Engineer: The target is a polymerase nucleotidyl transferase domain-containing protein, and its site spans helices and neighbouring loops.

Target sequence: MFQDFVEELKQLNLPMGEYAIFGSGPLAVRGVRESQDIDLVVKDGLWQELSQKYAPEGRRIYVGNVEIYADWSPWTDTGFLVDSAEIIEGMPYVRLEYVQEWKAYLSRDKDKADLKLIEKYLSEGGR

Starting minibinder: PYAFHKMSLDELLEAGKELVKQDPNGLNMMSVVVSNRAKAIGTPEAREKAAKIIAELKEVEAQ

Folding the sequences together gives this model.
């Protein structure tokens, strides 16, 4: 389950303030839906460090079930996403409104479904 | 790269005009960005302005 991926992430001992959980993780931690992996956005310095330790595959680094992104898209300020992250159960998560923006940009069928789930969650007083 | 969090609604309109011309998914993203900004401002005026901005961005994309 998602918490198993969070434990896997913790074993990497990544420096706080240099990454945040992105993608579906902010939904999973809120119980909105389950996730089958764990995605991170990382600041440039951490990306460079990880790229020396783990060989990138294109614009991604894979460490087990942890998928690591530096520049998710040319339209997104990754440093801001990390700096504004919410700490939930001791881990940094990209704020839900920015996940909405990212999923609206991607516009895959599953992203559209996720947008509806997020909207419902927020309309019911969710944070 | 854009720093949307630093932009006013007027600035988001101007950035959005550029983005919707360059990226076919830009309108979807900017609609959420603008709507969330108006929600954060929390006034009826901001919600109305956001709706007008989104309508204008749709029109610009169609050109």
């Amino acid at each position: 389950m998602f918490q198993d991926f969070v434990e896997e992430l913790k074993q990497l001992n990544l420096p706080m303030g240099e990454y945040a959980i992105f993608g579906s993780g902010p939904l999973a931690v809120r119980g909105v839906r389950e996730s089958q992996d764990i995605d991170l956005v990382v600041k440039d310095g951490l990306w460079q460090e990880l790229s020396q330790k783990y060989a990138p595959e294109g614009r991604r680094i894979y460490v087990g079930n942890v998928e690591i992104y530096a520049d998710w898209s040319p339209w997104t300020d990754t440093g801001f996403l990390v700096d504004s992250a919410e700490i939930i159960e001791g881990m940094p998560y990209v704020r839900l409104e920015y996940v909405q923006e990212w999923k609206a940009y991607l516009s895959r069928d599953k992203d559209k479904a996720d947008l509806k789930l997020i909207e419902k969650y927020l309309s019911e007083g969710g944070r | 790269p854009y720093a949307f969090h630093k932009m006013s609604l007027d600035e988001l309109l101007e950035a959005g005009k550029e983005l919707v011309k360059q990226d076919p998914n830009g309108l979807n993203m900017m609609s959420v960005v603008v709507s969330n900004r108006a929600k954060a401002i929390g006034t009826p005026e901001a919600r109305e302005k956001a709706a007008k901005i989104i309508a204008e961005l749709k029109e610009v994309e169609a050109q």

How do they meet?

Analyst: The binder has 63 residues, so any higher number here is the target's. Binder Y2, L19, D23 and M29 surround W75 in a target loop, and D23 hydrogen-bonds to both W75 and Y105. The binder's second helix lies along target E97, Q100, E101, A104 and Y105. All structures and binding effects are model predictions, and experiments might show otherwise.

Engineer: What does the first step, A40R in the second helix, do?

Analyst: It is predicted to be harmless, with no gain. Alanine had no lasting contact, while arginine forms a salt bridge with target E97, but binder M29 loses contact with E101. The start remains the working design.

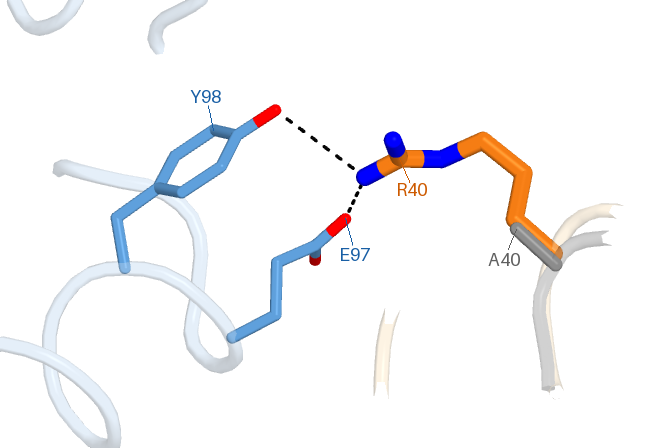
A40R near target E97 and Y98, with the old side chain gray, the new one orange and target residues blue. Each close-up shows one of several predicted models, with close polar atoms joined by dashes; only those that persist from model to model count as bonds in the text.

Engineer: And L19M, in the first helix?

Analyst: That is predicted to strengthen binding, and it joins the working design. Leucine touched only target W75, whereas methionine also reaches Y105. Its longer, flexible side chain probably fits the two rings better. The binder's N-terminal loop also gains contacts with P74 and D77, though N36 loses its bond to Q100.

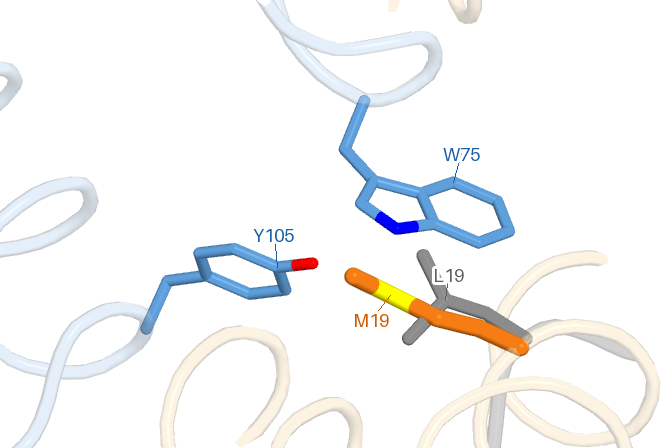
L19M beside target W75 and Y105.

Engineer: What about Y2K, F4Y, V32I and K39E together?

Analyst: The predicted effect is strongly negative. Binder K2 gains a salt bridge to target D71, Y4 adds a backbone bond to W75, I32 keeps valine's partners and E39 stays uninvolved. However, M19 comes off W75, which may outweigh the gains. No mutation can be blamed individually.

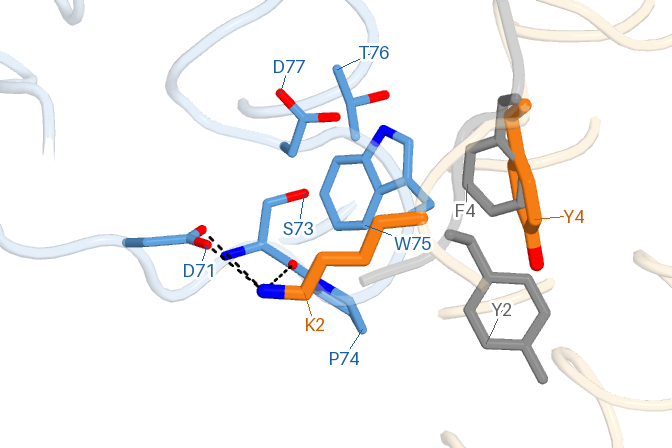
Y2K and F4Y along the target loop from D71 to D77.

Engineer: N25R, early in the second helix?

Analyst: By the model, this design is less likely to bind. Asparagine hydrogen-bonded to the backbone of target Y105. Arginine still touches and bonds to that residue, but no longer through its backbone, which a short amide may suit better.

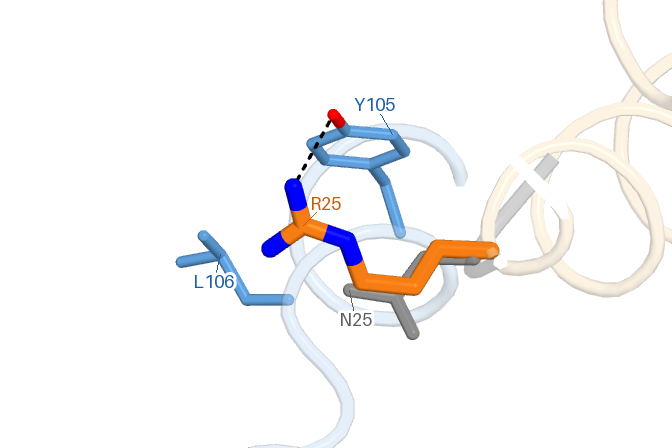
N25R near target Y105 and L106.

Engineer: How do A3N, M19L, P44E and E61D fare?

Analyst: They are predicted to weaken binding. Restoring leucine removes the contact from position 19 to target Y105, a plausible cause given the earlier L19M result. Binder N3 only grazes the target loop, and the third-helix mutations make no lasting contact.

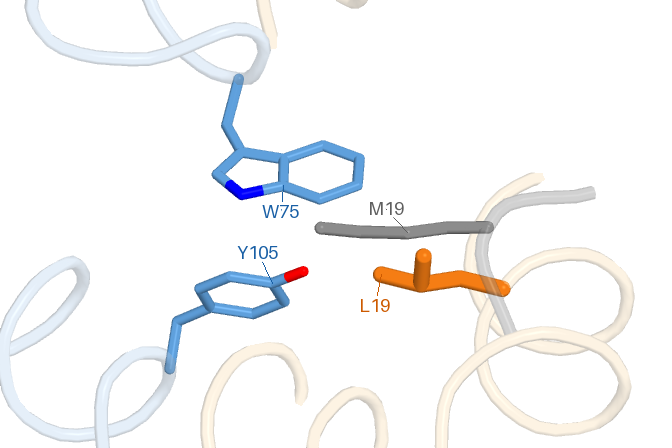
M19L beside target W75 and Y105.

Engineer: P1F, D23E, V32A and N36Q?

Analyst: This set is predicted to be very harmful. Binder F1 adds contact with target T76, E23 keeps aspartate's bonds, and Q36 keeps the bond to E97 but drops that to E101. A32 no longer reaches Q100 or A104. A looser fit between the helices may be responsible.

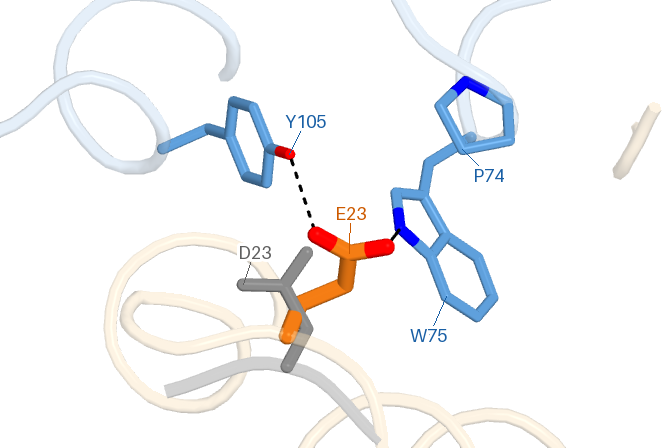
D23E with target P74, W75 and Y105.

Engineer: What happens with Y2I, Q22W, N25V and V33R?

Analyst: The predicted effect is negative. Where valine simply rested against target E101, R33 adds a salt bridge and bonds to the target loop. But I2 and V25 give up bonds to the backbones of P74 and Y105, W22 finds no stable partner, and M19 leaves Y105. The new polar contacts apparently cannot compensate.

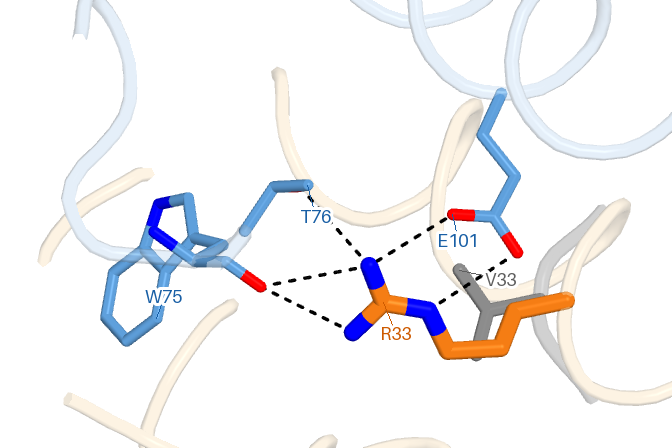
V33R with target W75, T76 and E101.

Engineer: Y2E alone, in the N-terminal loop?

Analyst: It is predicted to weaken binding. Tyrosine lay against target W75 and made a backbone bond with P74, and glutamate holds neither. An acid is probably a poor substitute for a ring beside a loop already carrying D71 and D77.

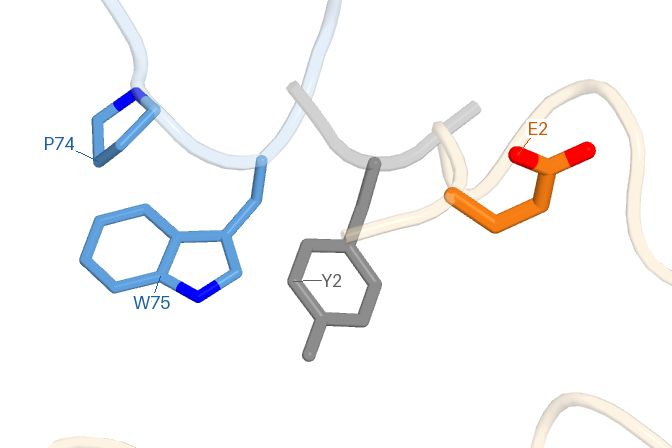
Y2E near target P74 and W75.

Engineer: And N25M?

Analyst: The design is less likely to bind, by the model. Methionine still touches target Y105, but its side chain cannot donate asparagine's hydrogen bond to the backbone. As with arginine, that missing bond is a likely cause.

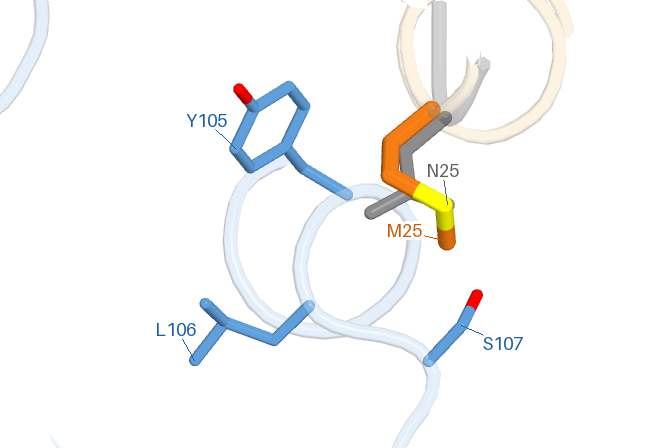
N25M near target Y105, L106 and S107.

Engineer: What of F4W, M19F, Q22N and V32E?

Analyst: Together they are predicted to weaken binding greatly. Binder W4 and F19 retain their aromatic partners, and N22 loses only a faint contact. E32 puts an acid in valine's place against target E101 and near E119, so repulsion may contribute. Binder D23 also loses its bond to W75.

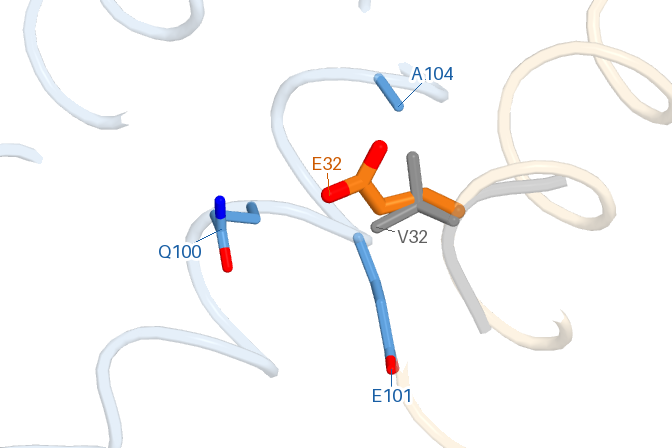
V32E with target Q100, E101 and A104.

Engineer: P1T, Y2V, D23A and V33Y?

Analyst: By the model, this design is far less likely to bind. The original residues touched target P74, W75, Y105 and E101. The mutated binder cannot be placed reliably, so there are no new contacts to explain the result.

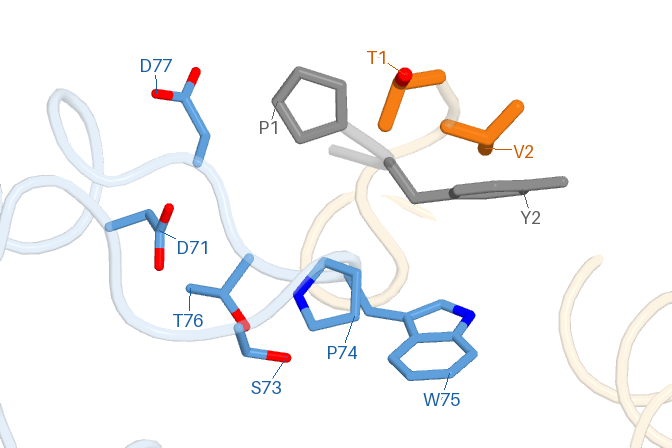
Y2V and P1T with the target loop from D71 to D77.

Engineer: What does D23G do, in the loop between the first two helices?

Analyst: It is predicted to be harmful. Aspartate hydrogen-bonded to target W75 and Y105, whose rings both carry donor groups. Glycine has no side chain to accept such bonds, and binder M19 also loses Y105, suggesting that D23 helps organize this cluster.

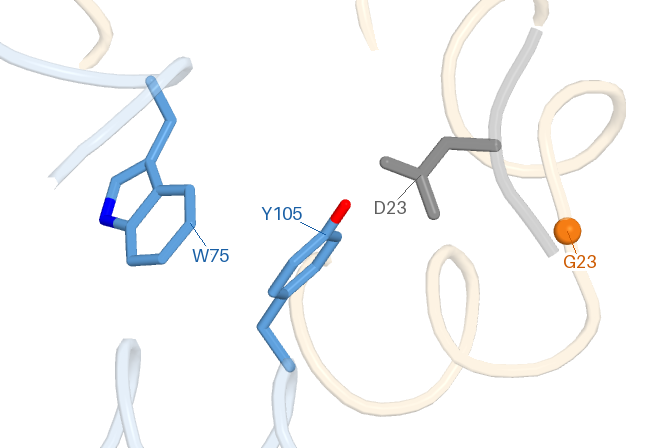
D23G near target W75 and Y105.

Engineer: Y2E, H5E, M19F and N28D?

Analyst: Their predicted effect is strongly negative. Binder E2 only brushes target W75, E5 brings a negative charge close to D77, and D28 loses asparagine's bond to S107. F19 still meets both rings. Adding acids against an acidic surface is a plausible problem.

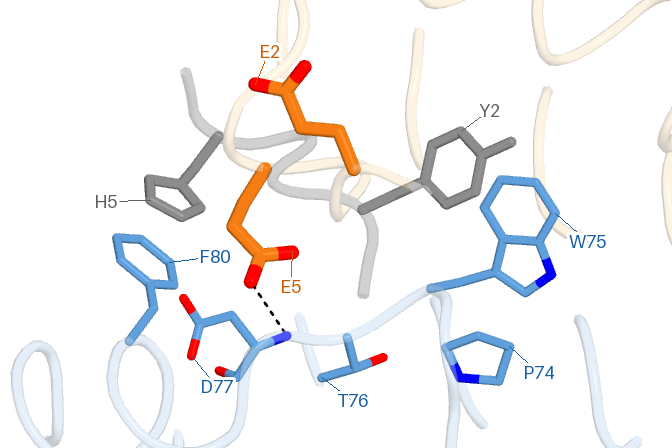
H5E and Y2E with target P74, W75, T76, D77 and F80.

Engineer: How about P1F, Y2W, A3P and N25Q?

Analyst: This step is predicted to weaken binding sharply. Binder F1 takes over the backbone bond to target P74, W2 stays on W75, and Q25 preserves the bond to Y105. But P3 makes no lasting contact, F4 leaves W75 and D23 loses its bond there, perhaps because the bulkier loop sits differently.

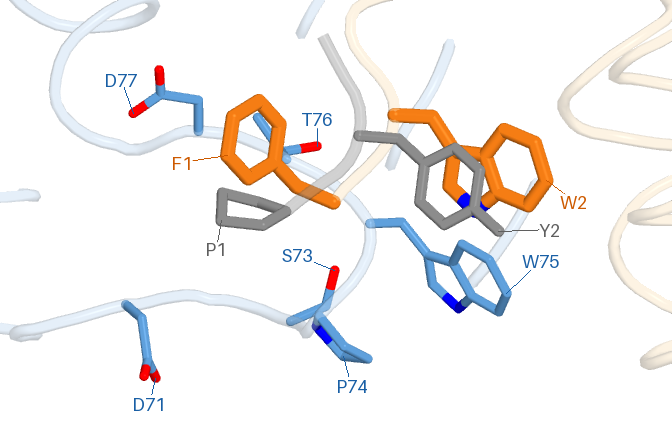
P1F and Y2W along the target loop from D71 to D77.

Engineer: V33A, in the middle of the second helix?

Analyst: It is predicted to be very harmful. Alanine touches target E101 as valine did, so the local contacts don't explain so large an effect. The binder's N-terminal loop loses contacts with P74 and D77, hinting that valine's bulk supports the wider arrangement.

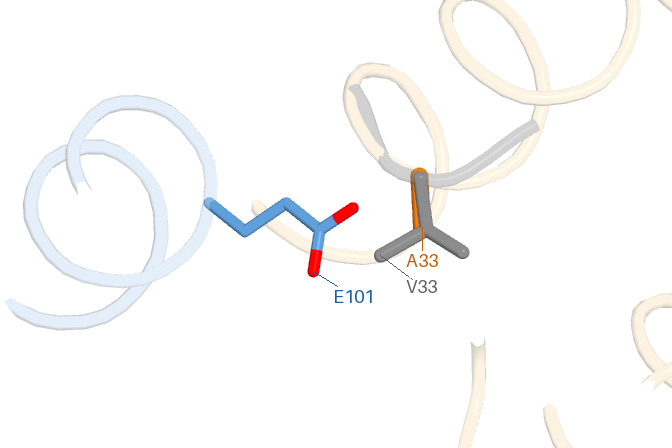
V33A beside target E101.

Engineer: And N36D, a turn further along?

Analyst: That makes the design much less likely to bind, by the model. Asparagine bonded to target E101 and the backbone of E97. Aspartate has a similar shape but cannot donate those bonds, and its charge probably repels E101.

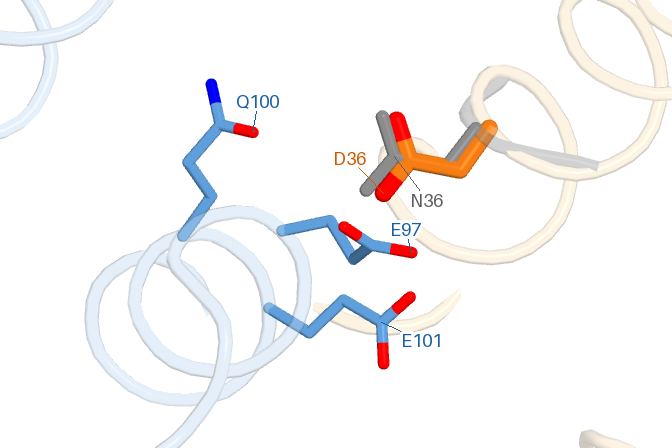
N36D with target E97, Q100 and E101.

Engineer: H5W, back in the N-terminal loop?

Analyst: The predicted effect is negative. Histidine touched target D77 and F80, while tryptophan keeps only F80. Binder P1 and Y2 also let go of P74, so the larger ring may displace the loop.

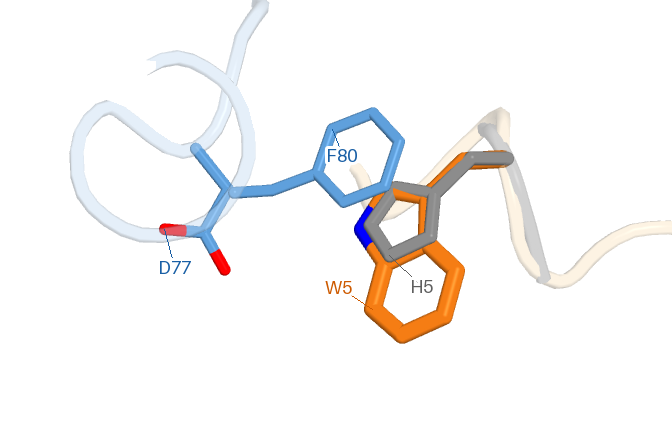
H5W near target D77 and F80.

Engineer: D23M, N25A, V32L and V33A?

Analyst: They are predicted to weaken binding severely. Binder M23 and A25 lose the hydrogen bonds around the target's aromatic pair, L32 misses A104, and A33 hardly reaches E101. Binder K6 gains a salt bridge to D77, apparently too little to offset this. V33A was already costly alone, so the others' shares are unclear.

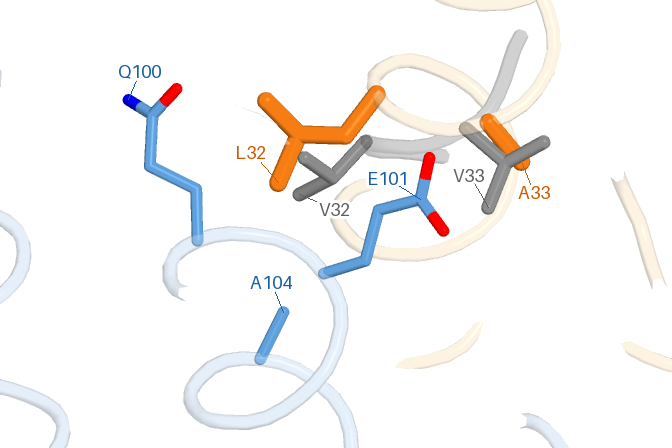
V32L and V33A with target Q100, E101 and A104.

Engineer: What about V20I, L27Y, A40R and K52R?

Analyst: This combination is predicted to be helpful, and all four enter the working design. Unlike alanine, R40 forms a salt bridge with target E97, though it also lies near the positive R95. Binder N28 loses contact with A104. Positions 20, 27 and 52, one in each helix, have no lasting target contact before or after. A40R alone was neutral in the starting design, so the contacts don't settle the credit. Effects on the binder's own fold are possible.

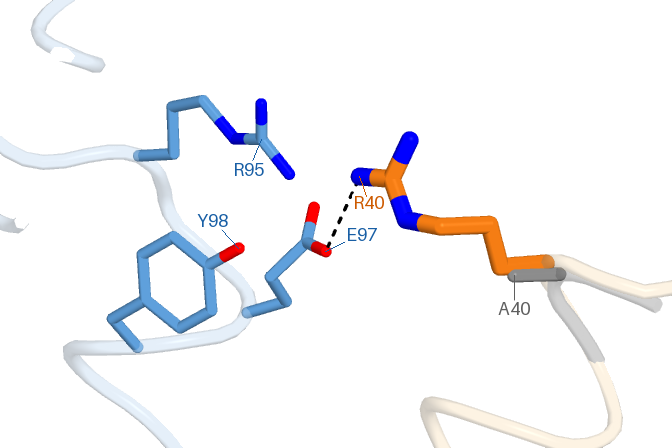
A40R with target R95, E97 and Y98.

Engineer: Which design is best overall?

Analyst: The one carrying L19M, V20I, L27Y, A40R and K52R. By the model, it is far more likely to bind than the start, and its interface is predicted with confidence.

Its sequence: PYAFHKMSLDELLEAGKEMIKQDPNGYNMMSVVVSNRAKRIGTPEAREKAARIIAELKEVEAQ

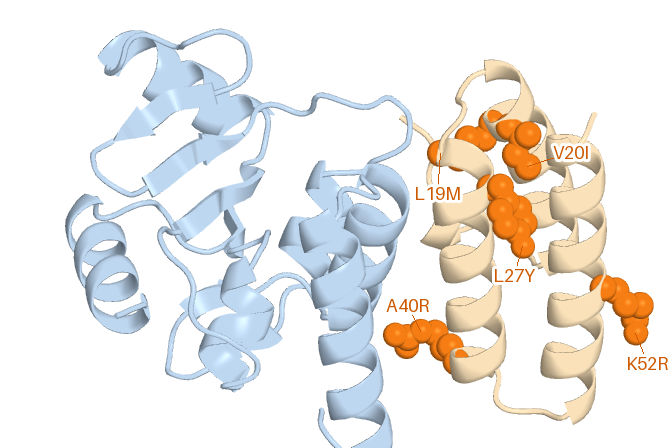
The final complex, with the target pale blue, the binder pale orange and side chains that differ from the start as orange spheres.

Engineer: So what does this target want from a binder?

Analyst: The predictions favor enclosing target W75 and Y105 with flexible, nonpolar M19 and M29, a hydrogen-bond acceptor at D23, and the small amide of N25 reaching Y105's backbone. In the binder's N-terminal loop, they favor keeping aromatic Y2 and F4 against W75, and the modest ring of H5 against D77 and F80.

Along the target helix, they favor valines at binder positions 32 and 33 and a neutral hydrogen-bond donor, N36, with arginine tolerated at 40. They argue against shrinking V33, removing the bonds made by D23 or N25, and adding acids near target D77 or E101. An extra salt bridge is no guarantee of stronger predicted binding, especially when contacts around the two rings are lost.